Scientist: How does a binder grip a mostly helical surface where exposed leucines sit among charged and polar side chains? The target is a glutamate synthase central-N domain-containing protein from Rhabditida, possibly just one domain of it, and the binder is a nanobody.

Target: MMLSYLQVLKRTTYKGWRTKVIDIVYPTQHDSKGLVPALDRICSEACAAALDGYQVIVLSDRRVCRQLVAISPLLALGAVHQCLLKQQLRMKVAFSMIIYG

Starting nanobody: QVQLQESGGGLVQAGGSLRLSCAASGNTSSIYTMGWYRQAPGKEREFVAGIRGERTVYADSVKGRFTISRDNAKNTVYLQMNSLKPEDTAVYYCAASLKGYNDKYWGQGTQVTVSS

Folding the sequences together gives this model.
């Protein structure tokens, strides 16, 4: 379809939509002690992405395995939302979720 | 093609201070953001601080203790690290992002060791 092809070309010439995937997992061995540090990491990654000009942040649990446990997607989203608000970056990004669990 | 050269790392006692520098060279007009990341042994690289124009962003763990600044004339970014804690021990990497690109350019890293 000609318009779709032109939209793809315009996307690349309009600097393209930049998406940052942030893994919402942490080492299983950290157990309950791993949650708060993981939230801090995820929030720091989101703030760095917003500063870098990413327009979409995807919170993903795709890397879940025996060695990596997932943070509740709702908790991760809420924490990132609050961190971006505190740094006045919330209006710069959109969220999406990729949940495999 | 951007090259980043870090300096200023070393050994410091807890409560002390260090100032890291990162000089950018090459095609510096394409640089969009500059910043600092760190990696402690056995951990993933984590964001510390970033700067774009006058806008600064900090990880919660360093707010109030670390200050990022930029000298545009020298294409150099600084990280003033005060009230250092043993938890700050890591290799610190300078990073630069280019406008419109996802990839970052990285320095070789400088070791910061904070003894208790």
């Amino acid at each position: 379809m000609m318009l779709s092809y032109l939209q793809v070309l315009k996307r690349t010439t309009y600097k393209g939509w930049r998406t940052k995937v942030i893994d919402i997992v942490y080492p299983t061995q950290h157990d309950s002690k791993g949650l708060v540090p993981a939230l801090d990491r995820i929030c720091s990654e989101a703030c760095a992405a917003a500063l870098d000009g990413y327009q979409v942040i995807v919170l993903s649990d795709r890397r879940v395995c025996r060695q990596l446990v997932a943070i509740s997607p709702l908790l991760a989203l809420g924490a990132v939302h609050q961190c971006l608000l505190k740094q006045q970056l919330r209006m710069k990004v959109a969220f999406s979720m990729i949940i495999y669990g | 093609q951007v090259q980043l050269q870090e300096s200023g790392g070393g050994l410091v006692q807890a409560g002390g201070s260090l100032r890291l520098s990162c000089a950018a060279s090459g095609n510096t007009s394409s640089i969009y953001t500059m910043g600092w990341y760190r990696q402690a042994p056995g951990k993933e690289r984590e964001f510390v601080a970033g700067i774009r124009g006058e806008r600064t962003v900090y990880a919660d763990s360093v707010k109030g203790r670390f200050t990022i600044s930029r000298d545009n004339a020298k294409n150099t970014v600084y990280l003033q690290m005060n009230s250092l804690k043993p938890e700050d021990t890591a290799v610190y990497y300078c990073a630069a992002s280019l406008k419109g690109y996802n990839d970052k350019y990285w320095g070789q890293g400088t070791q910061v060791t904070v003894s208790s």

Colleague: It has to cover the greasy patches without stranding polar groups. All the structures and outcomes here are computed, not measured. Numbering runs sequentially along each chain, with no antibody scheme.

Scientist: Each design edits the best binder so far, the reference. Compare Arg52→His + Tyr58→Phe + Tyr101→Asn with the start: which binds more tightly?

Colleague: Neither; they are predicted to be equivalent, so the start stays. In CDR2, His52 still touches the target's Leu51 but loses arginine's hydrogen bond to its backbone. Positions 58 and 101 bond to the target's Gln87 and Arg18 through their own backbones, which may explain the tolerance.

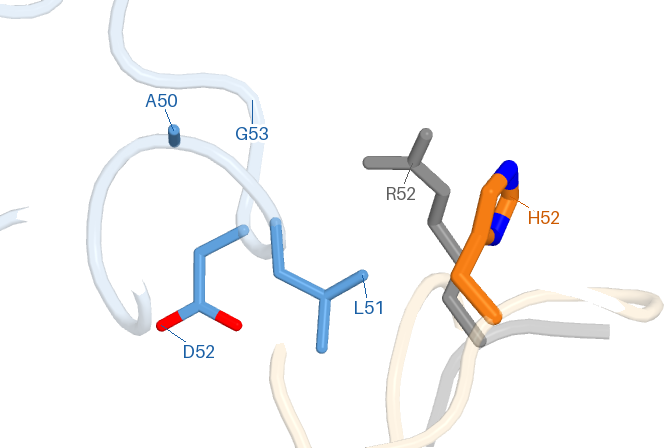
Arg52→His near the target's Leu51 and Asp52, with the old side chain gray, the new one orange and target residues blue. These views use one predicted model apiece and draw its polar contacts as dashes; the discussion ignores those that don't recur across predictions.

Scientist: How would binding shift with Tyr32→Phe?

Colleague: It would probably not shift, and the reference stands. Either CDR1 ring rests against the target's Asp52, so the hydroxyl seems dispensable.

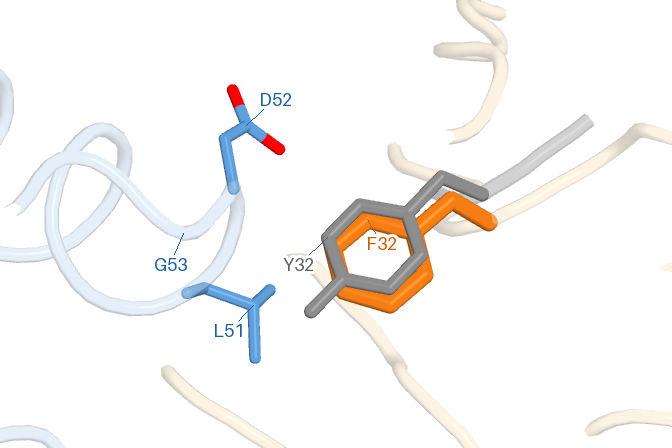
Tyr32→Phe beside the target's Leu51, Asp52 and Gly53.

Scientist: Predict the consequence of Ser97→Tyr.

Colleague: Probably much weaker engagement, so it is dropped. This CDR3 serine only grazes the target's Asp52, and with tyrosine no reliable binding arrangement emerges. There may be no room for a ring.

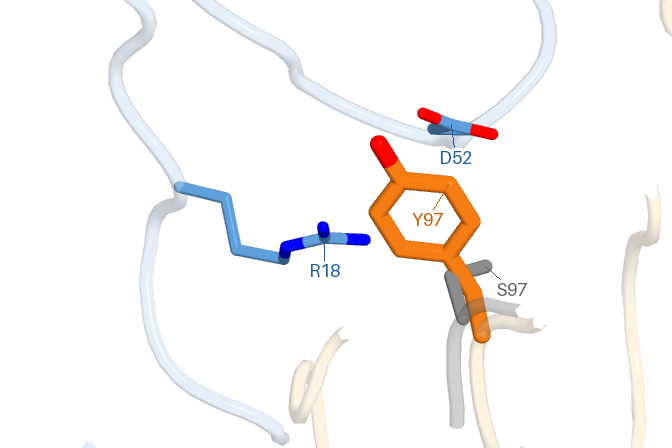
Ser97→Tyr overlaid on the earlier pose, with the target's Arg18 and Asp52.

Scientist: Could Arg55→Met + Val57→His give a tighter hold?

Colleague: No, a far looser hold is predicted, and neither is kept. In CDR2, Arg55 lies against the target's Leu51 and Leu89, and Val57 against Cys47, Leu51 and Gln87. The variant cannot be placed with confidence. Histidine may crowd that patch, but the edits aren't separated.

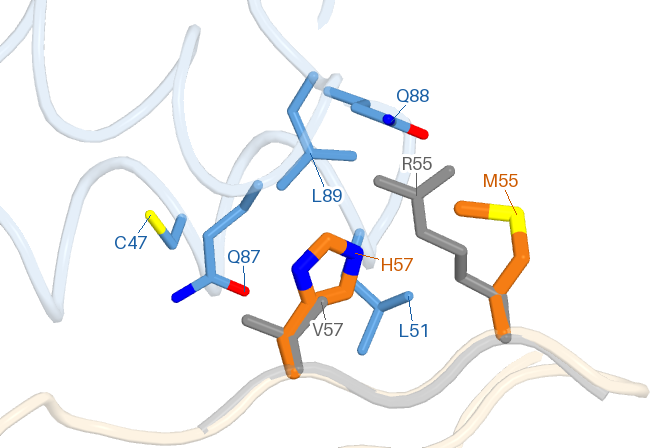
Arg55→Met + Val57→His overlaid on the earlier pose, with the target's Cys47, Leu51, Gln87 and Leu89.

Scientist: Which binds more tightly, the reference or Tyr32→Phe + Tyr101→Ser + Asn102→Asp?

Colleague: The variant, by prediction, and it becomes the reference. Phe32 and Ser101 preserve the old contacts. In CDR3, Asn102 hydrogen-bonds to the target's Arg18 and touches Tyr54; Asp102 makes a salt bridge with Arg18 and adds a hydrogen bond to Tyr54. That charge pairing is a plausible cause, though it isn't isolated.

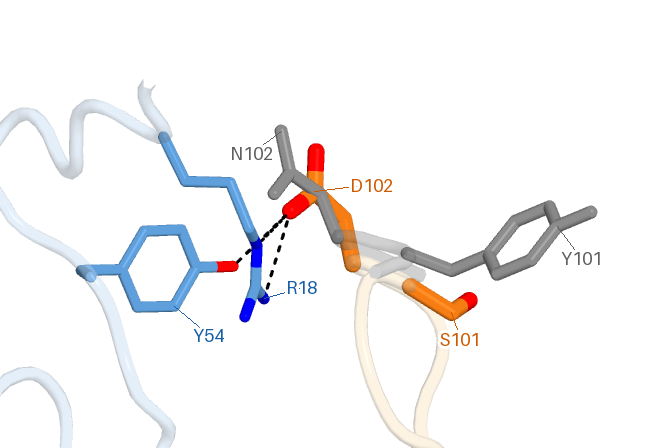
Asn102→Asp + Tyr101→Ser with the target's Arg18 and Tyr54.

Scientist: How would binding shift with Val57→Ala?

Colleague: It would probably strengthen, so Ala57 is carried forward. In the current reference, valine presses against the target's Leu51, Gln87 and Leu89; alanine merely brushes them and Cys47. The binder's Arg55 also loses a hydrogen bond to Gln87's backbone. These contacts don't explain the gain, though a smaller residue might relieve crowding.

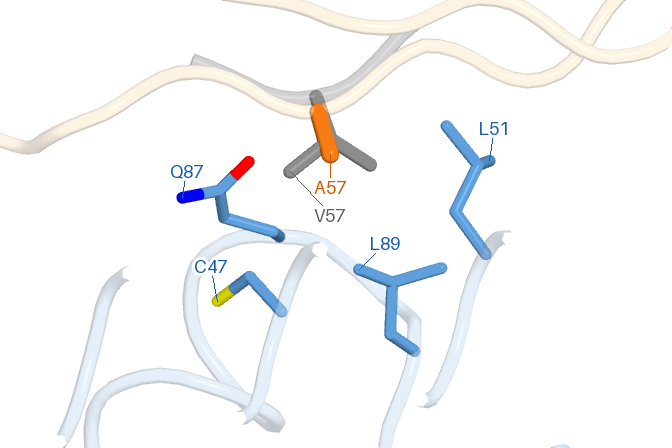
Val57→Ala among the target's Cys47, Leu51, Gln87 and Leu89.

Scientist: What do you predict for Thr33→Ser?

Colleague: Probably no change in engagement, so threonine stays. Both CDR1 hydroxyls hydrogen-bond to the target's Asp52. Serine gives up some packing there, while the binder's Phe32 gains contact with the target's Gly53, and Ser97 with Asp52, perhaps compensating.

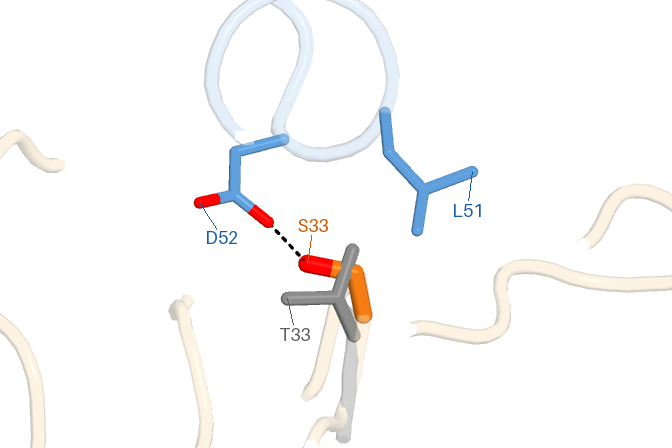
Thr33→Ser beside the target's Leu51 and Asp52.

Scientist: Could Thr28→Ile + Arg55→Gln tighten the hold?

Colleague: Yes, a tighter hold is predicted, and this becomes the reference. Position 28 in CDR1 has no lasting target contact either way. Arg55 touches the target's Leu51 and Lys92 and bonds to Gln88's backbone, but puts two positive charges close together. Neutral Gln55 touches Leu51, Leu89 and Lys92 and bonds to Gln87's backbone. Relieved repulsion may be the reason, although Ile28 could contribute.

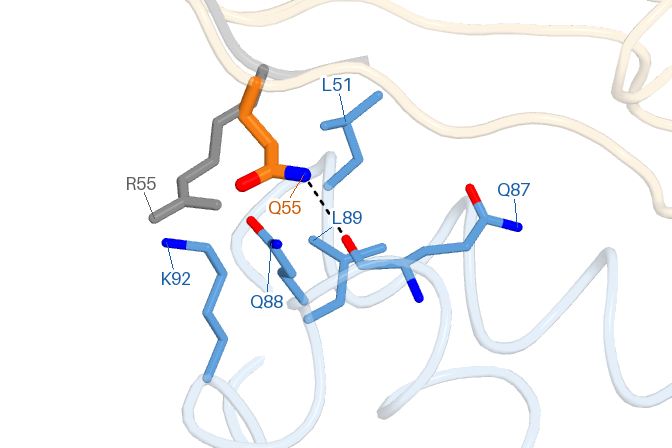
Arg55→Gln with the target's Leu51, Gln87, Gln88, Leu89 and Lys92.

Scientist: Compare Ile51→Ala with the reference: which binds more tightly?

Colleague: Neither; they look equivalent in the prediction, and isoleucine stays. Both CDR2 side chains only skim the target's Leu51, so there seems little to lose.

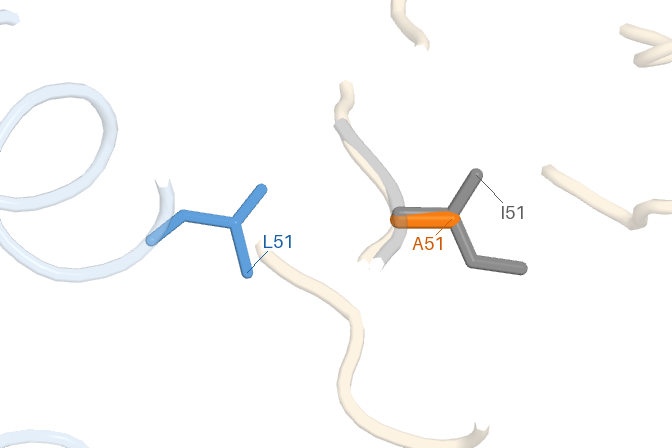
The binder's Ile51→Ala near the target's Leu51.

Scientist: How would binding respond to Phe32→Ile + Arg52→His?

Colleague: It would likely weaken sharply, so both are dropped. The reference has Phe32 against the target's Asp52 and Arg52 against Leu51; the variant finds no convincing fit. His52 was tolerated in another combination, which casts suspicion on losing the flat ring at 32, without proving it.

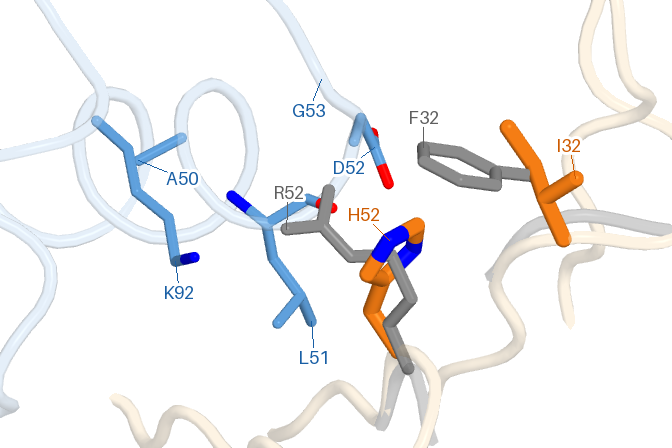
Phe32→Ile + Arg52→His overlaid on the earlier pose, with the target's Leu51, Asp52 and Lys92.

Scientist: Predict the consequence of Thr33→Leu + Tyr58→Phe.

Colleague: Probably far weaker engagement; the reference stands. Thr33 here touches the target's Leu51, while leucine also reaches Asp52, bringing a greasy group to a carboxylate. Phe58 keeps its backbone bond and Ala57 gains contact with Leu51, but the binder's Ser101 and Asp102 lose hydrogen bonds to Arg18 and Tyr54. Since Phe58 was tolerated earlier, I suspect leucine's bulk displaces the binder.

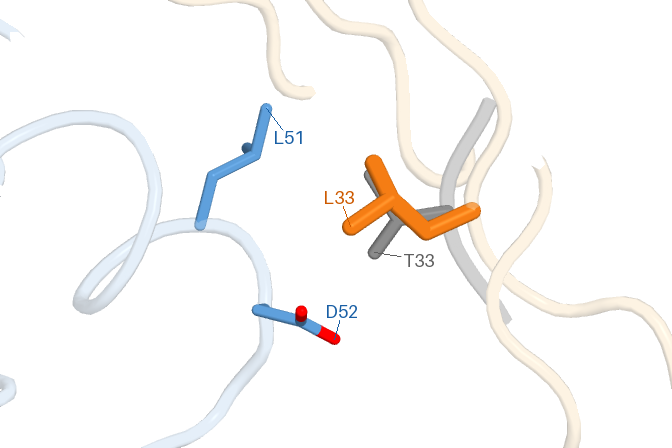
Thr33→Leu with the target's Leu51 and Asp52.

Scientist: Could Arg52→Leu + Thr56→Leu + Ala57→Pro give a tighter hold?

Colleague: No, the modelled hold is much looser, and none is kept. The binder docks differently. Leu52 loses arginine's bond to the target's Leu51 backbone, contacting Cys47, Leu51 and Gln87 and bonding to Gln87 through its own backbone. Position 56 moves from the fringe of Leu51 and Gln87 to that of Ser44, and Pro57 meets Cys47 and Ala48. The edits may reshape CDR2, but none can be singled out.

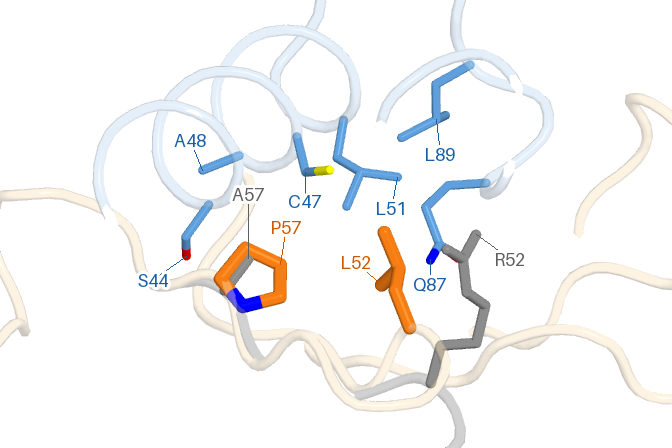
Arg52→Leu + Ala57→Pro, with the old binder overlaid on the new pose, near the target's Cys47, Ala48, Leu51 and Gln87.

Scientist: Which binds more tightly, Gly50→Pro or the reference?

Colleague: The reference, by a wide predicted margin, so it stays. Gly50, at the start of CDR2, lightly touches the target's Leu51, and the proline variant has no dependable placement. Proline adds bulk and restricts the backbone, and either could be responsible.

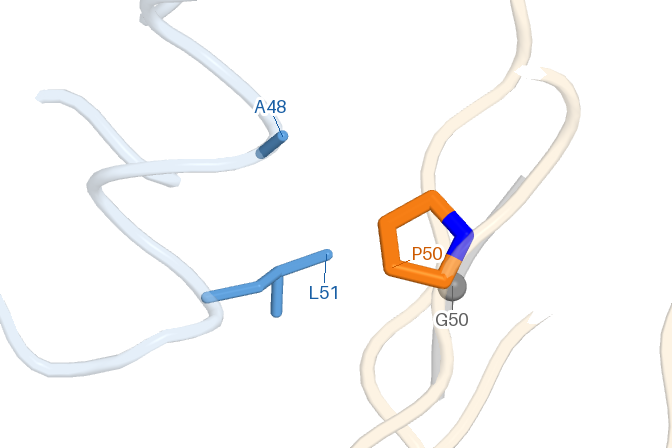
Gly50→Pro near the target's Ala48 and Leu51.

Scientist: How would binding shift with Ile51→Arg?

Colleague: It would probably not shift, and isoleucine remains. Arginine, like isoleucine and alanine, makes only marginal contact with the target's Leu51, suggesting this side chain has little role at the interface.

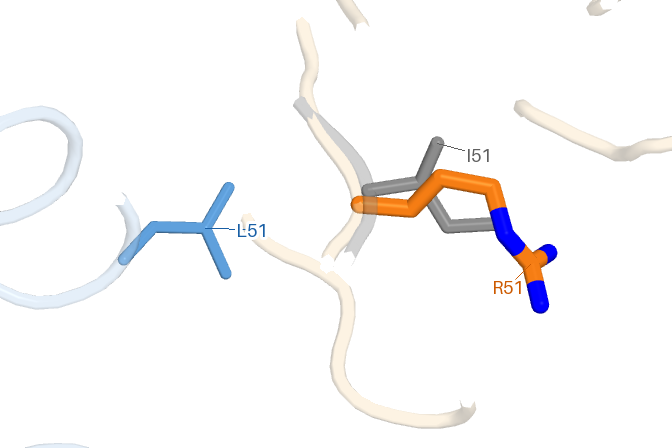
The binder's Ile51→Arg near the target's Leu51.

Scientist: What follows from Arg52→Gln + Tyr58→Leu?

Colleague: Probably no change in engagement, so neither is adopted. Gln52 still touches the target's Leu51, losing both the bond to its backbone and the repulsion from Lys92, which may cancel. Leu58 retains the backbone bond to Gln87.

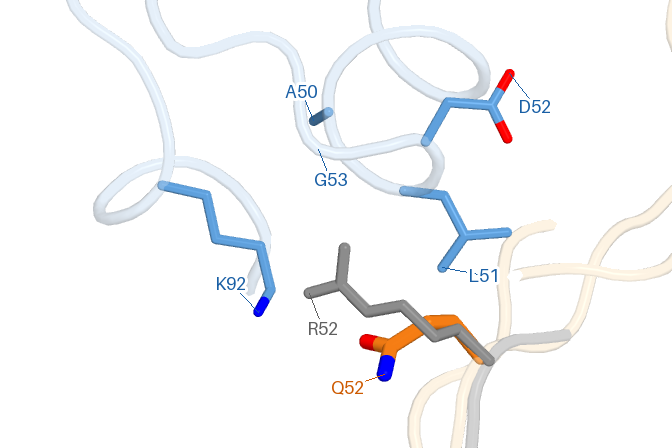
Arg52→Gln with the target's Leu51, Asp52 and Lys92.

Scientist: Could Ser97→Asp + Ser101→Gln tighten the hold?

Colleague: No, a far looser hold is expected, and both are dropped. The variant has no trustworthy docking to show whether the backbone bond from 101 to the target's Arg18 survives. Asp97 would put a larger, negative side chain beside the target's Asp52, making it my suspect, though it isn't tested alone.

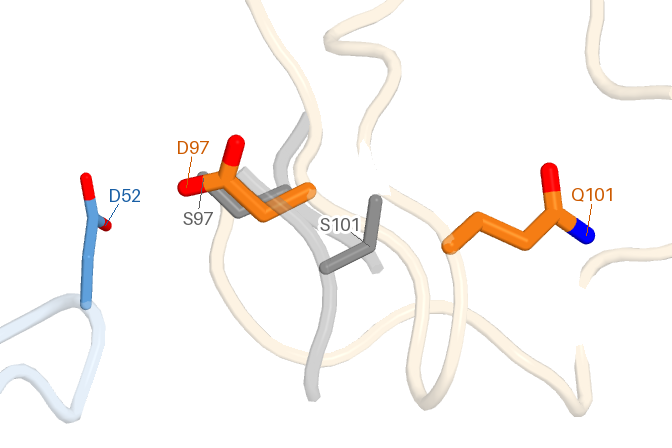
Ser97→Asp + Ser101→Gln overlaid on the earlier pose, with the target's Asp52.

Scientist: Compare Arg52→Thr + Thr56→Asn + Ser101→Glu with the reference.

Colleague: The reference is predicted to bind far more tightly, and it stays. It has Arg52 on the target's Leu51, Thr56 at the edge of Leu51 and Gln87, and Ser101 bonded to Arg18. The variant's position is uncertain, so contacts can't identify the cause. Threonine may be too short to cover Leu51.

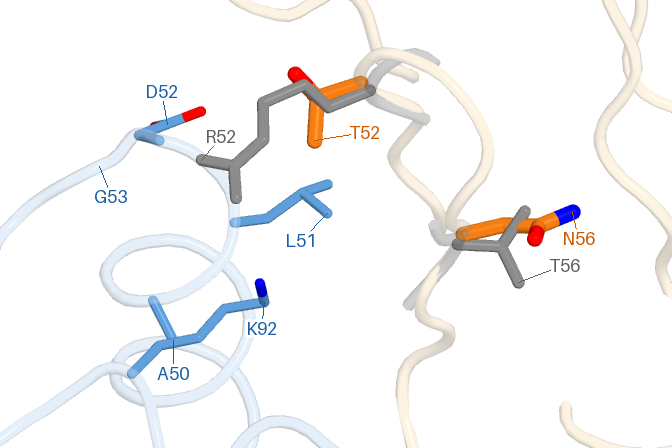
Arg52→Thr + Thr56→Asn overlaid on the earlier pose, with the target's Leu51, Asp52 and Lys92.

Scientist: How would binding shift with Gly53→Lys + Gln55→Leu + Asp102→Thr?

Colleague: It would likely weaken greatly, with no well-defined complex, so none is kept. Leu55 cannot make glutamine's side-chain bond to the target's Gln87, and Thr102 cannot form the salt bridge with Arg18. The binder's Gly53 has no regular target contact but may help CDR2 turn. Any of the three could matter.

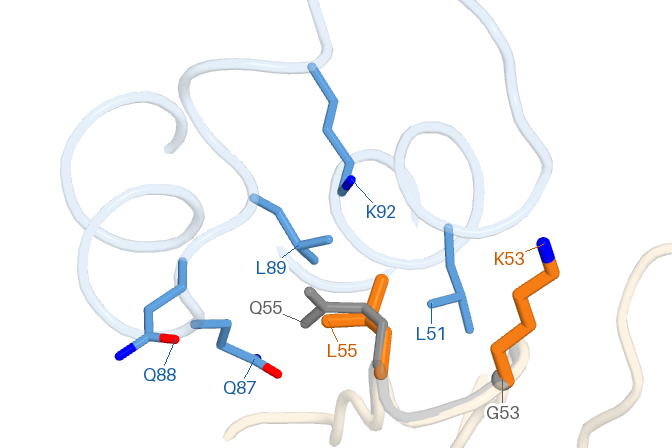
Gln55→Leu + Gly53→Lys overlaid on the earlier pose, with the target's Leu51, Gln87, Leu89 and Lys92.

Scientist: Predict the consequence of Thr33→Ser on the current reference.

Colleague: Probably no change in engagement, and threonine stays. Serine trades contact with the target's Leu51 for a hydrogen bond to Asp52, while the binder's Phe32 and Ser97 again gain contact with the target's Gly53 and Asp52. Either small hydroxyl residue seems to fit.

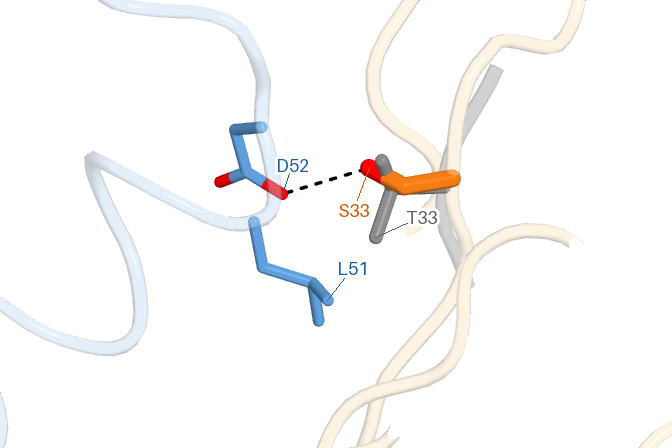
Thr33→Ser with the target's Leu51 and Asp52.

Scientist: Which design is best overall?

Colleague: The one carrying Thr28→Ile + Tyr32→Phe + Arg55→Gln + Val57→Ala + Tyr101→Ser + Asn102→Asp. It is predicted to bind far better than the start, with moderate confidence in its interface.

Final nanobody: QVQLQESGGGLVQAGGSLRLSCAASGNISSIFTMGWYRQAPGKEREFVAGIRGEQTAYADSVKGRFTISRDNAKNTVYLQMNSLKPEDTAVYYCAASLKGSDDKYWGQGTQVTVSS

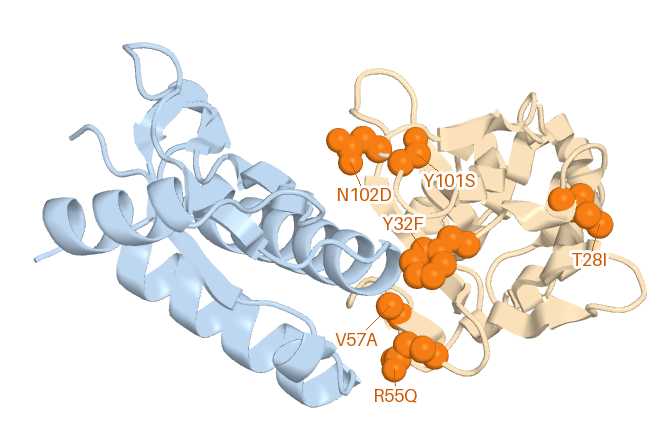
The whole final complex, target pale blue and binder pale orange, with side chains that differ from the start as orange spheres.

Scientist: So what does this target want from a binder?

Colleague: The predictions favor covering its Leu51 with binder residues 33, 52 and 55, and matching the charges nearby: Asp102 with the target's Arg18 and Tyr54, Lys104 with its Asp52, and neutral Gln55 beside its Lys92. Framework Phe47 covers the target's Ser44 and Ala48, though neither it nor Lys104 is varied.

On the binder, they favor an aromatic ring at 32, threonine or serine at 33, and small residues at 50, 57 and 97. Position 52 accepts arginine, glutamine or histidine in some combinations. Positions 58 and 101 bond through their backbones and allow some variety, while 51 seems indifferent. Things to avoid are proline at 50, tyrosine at 97 and, less certainly because they come with other edits, leucine at 33, bulk at 57 and like charges facing the target's Asp52 or Lys92.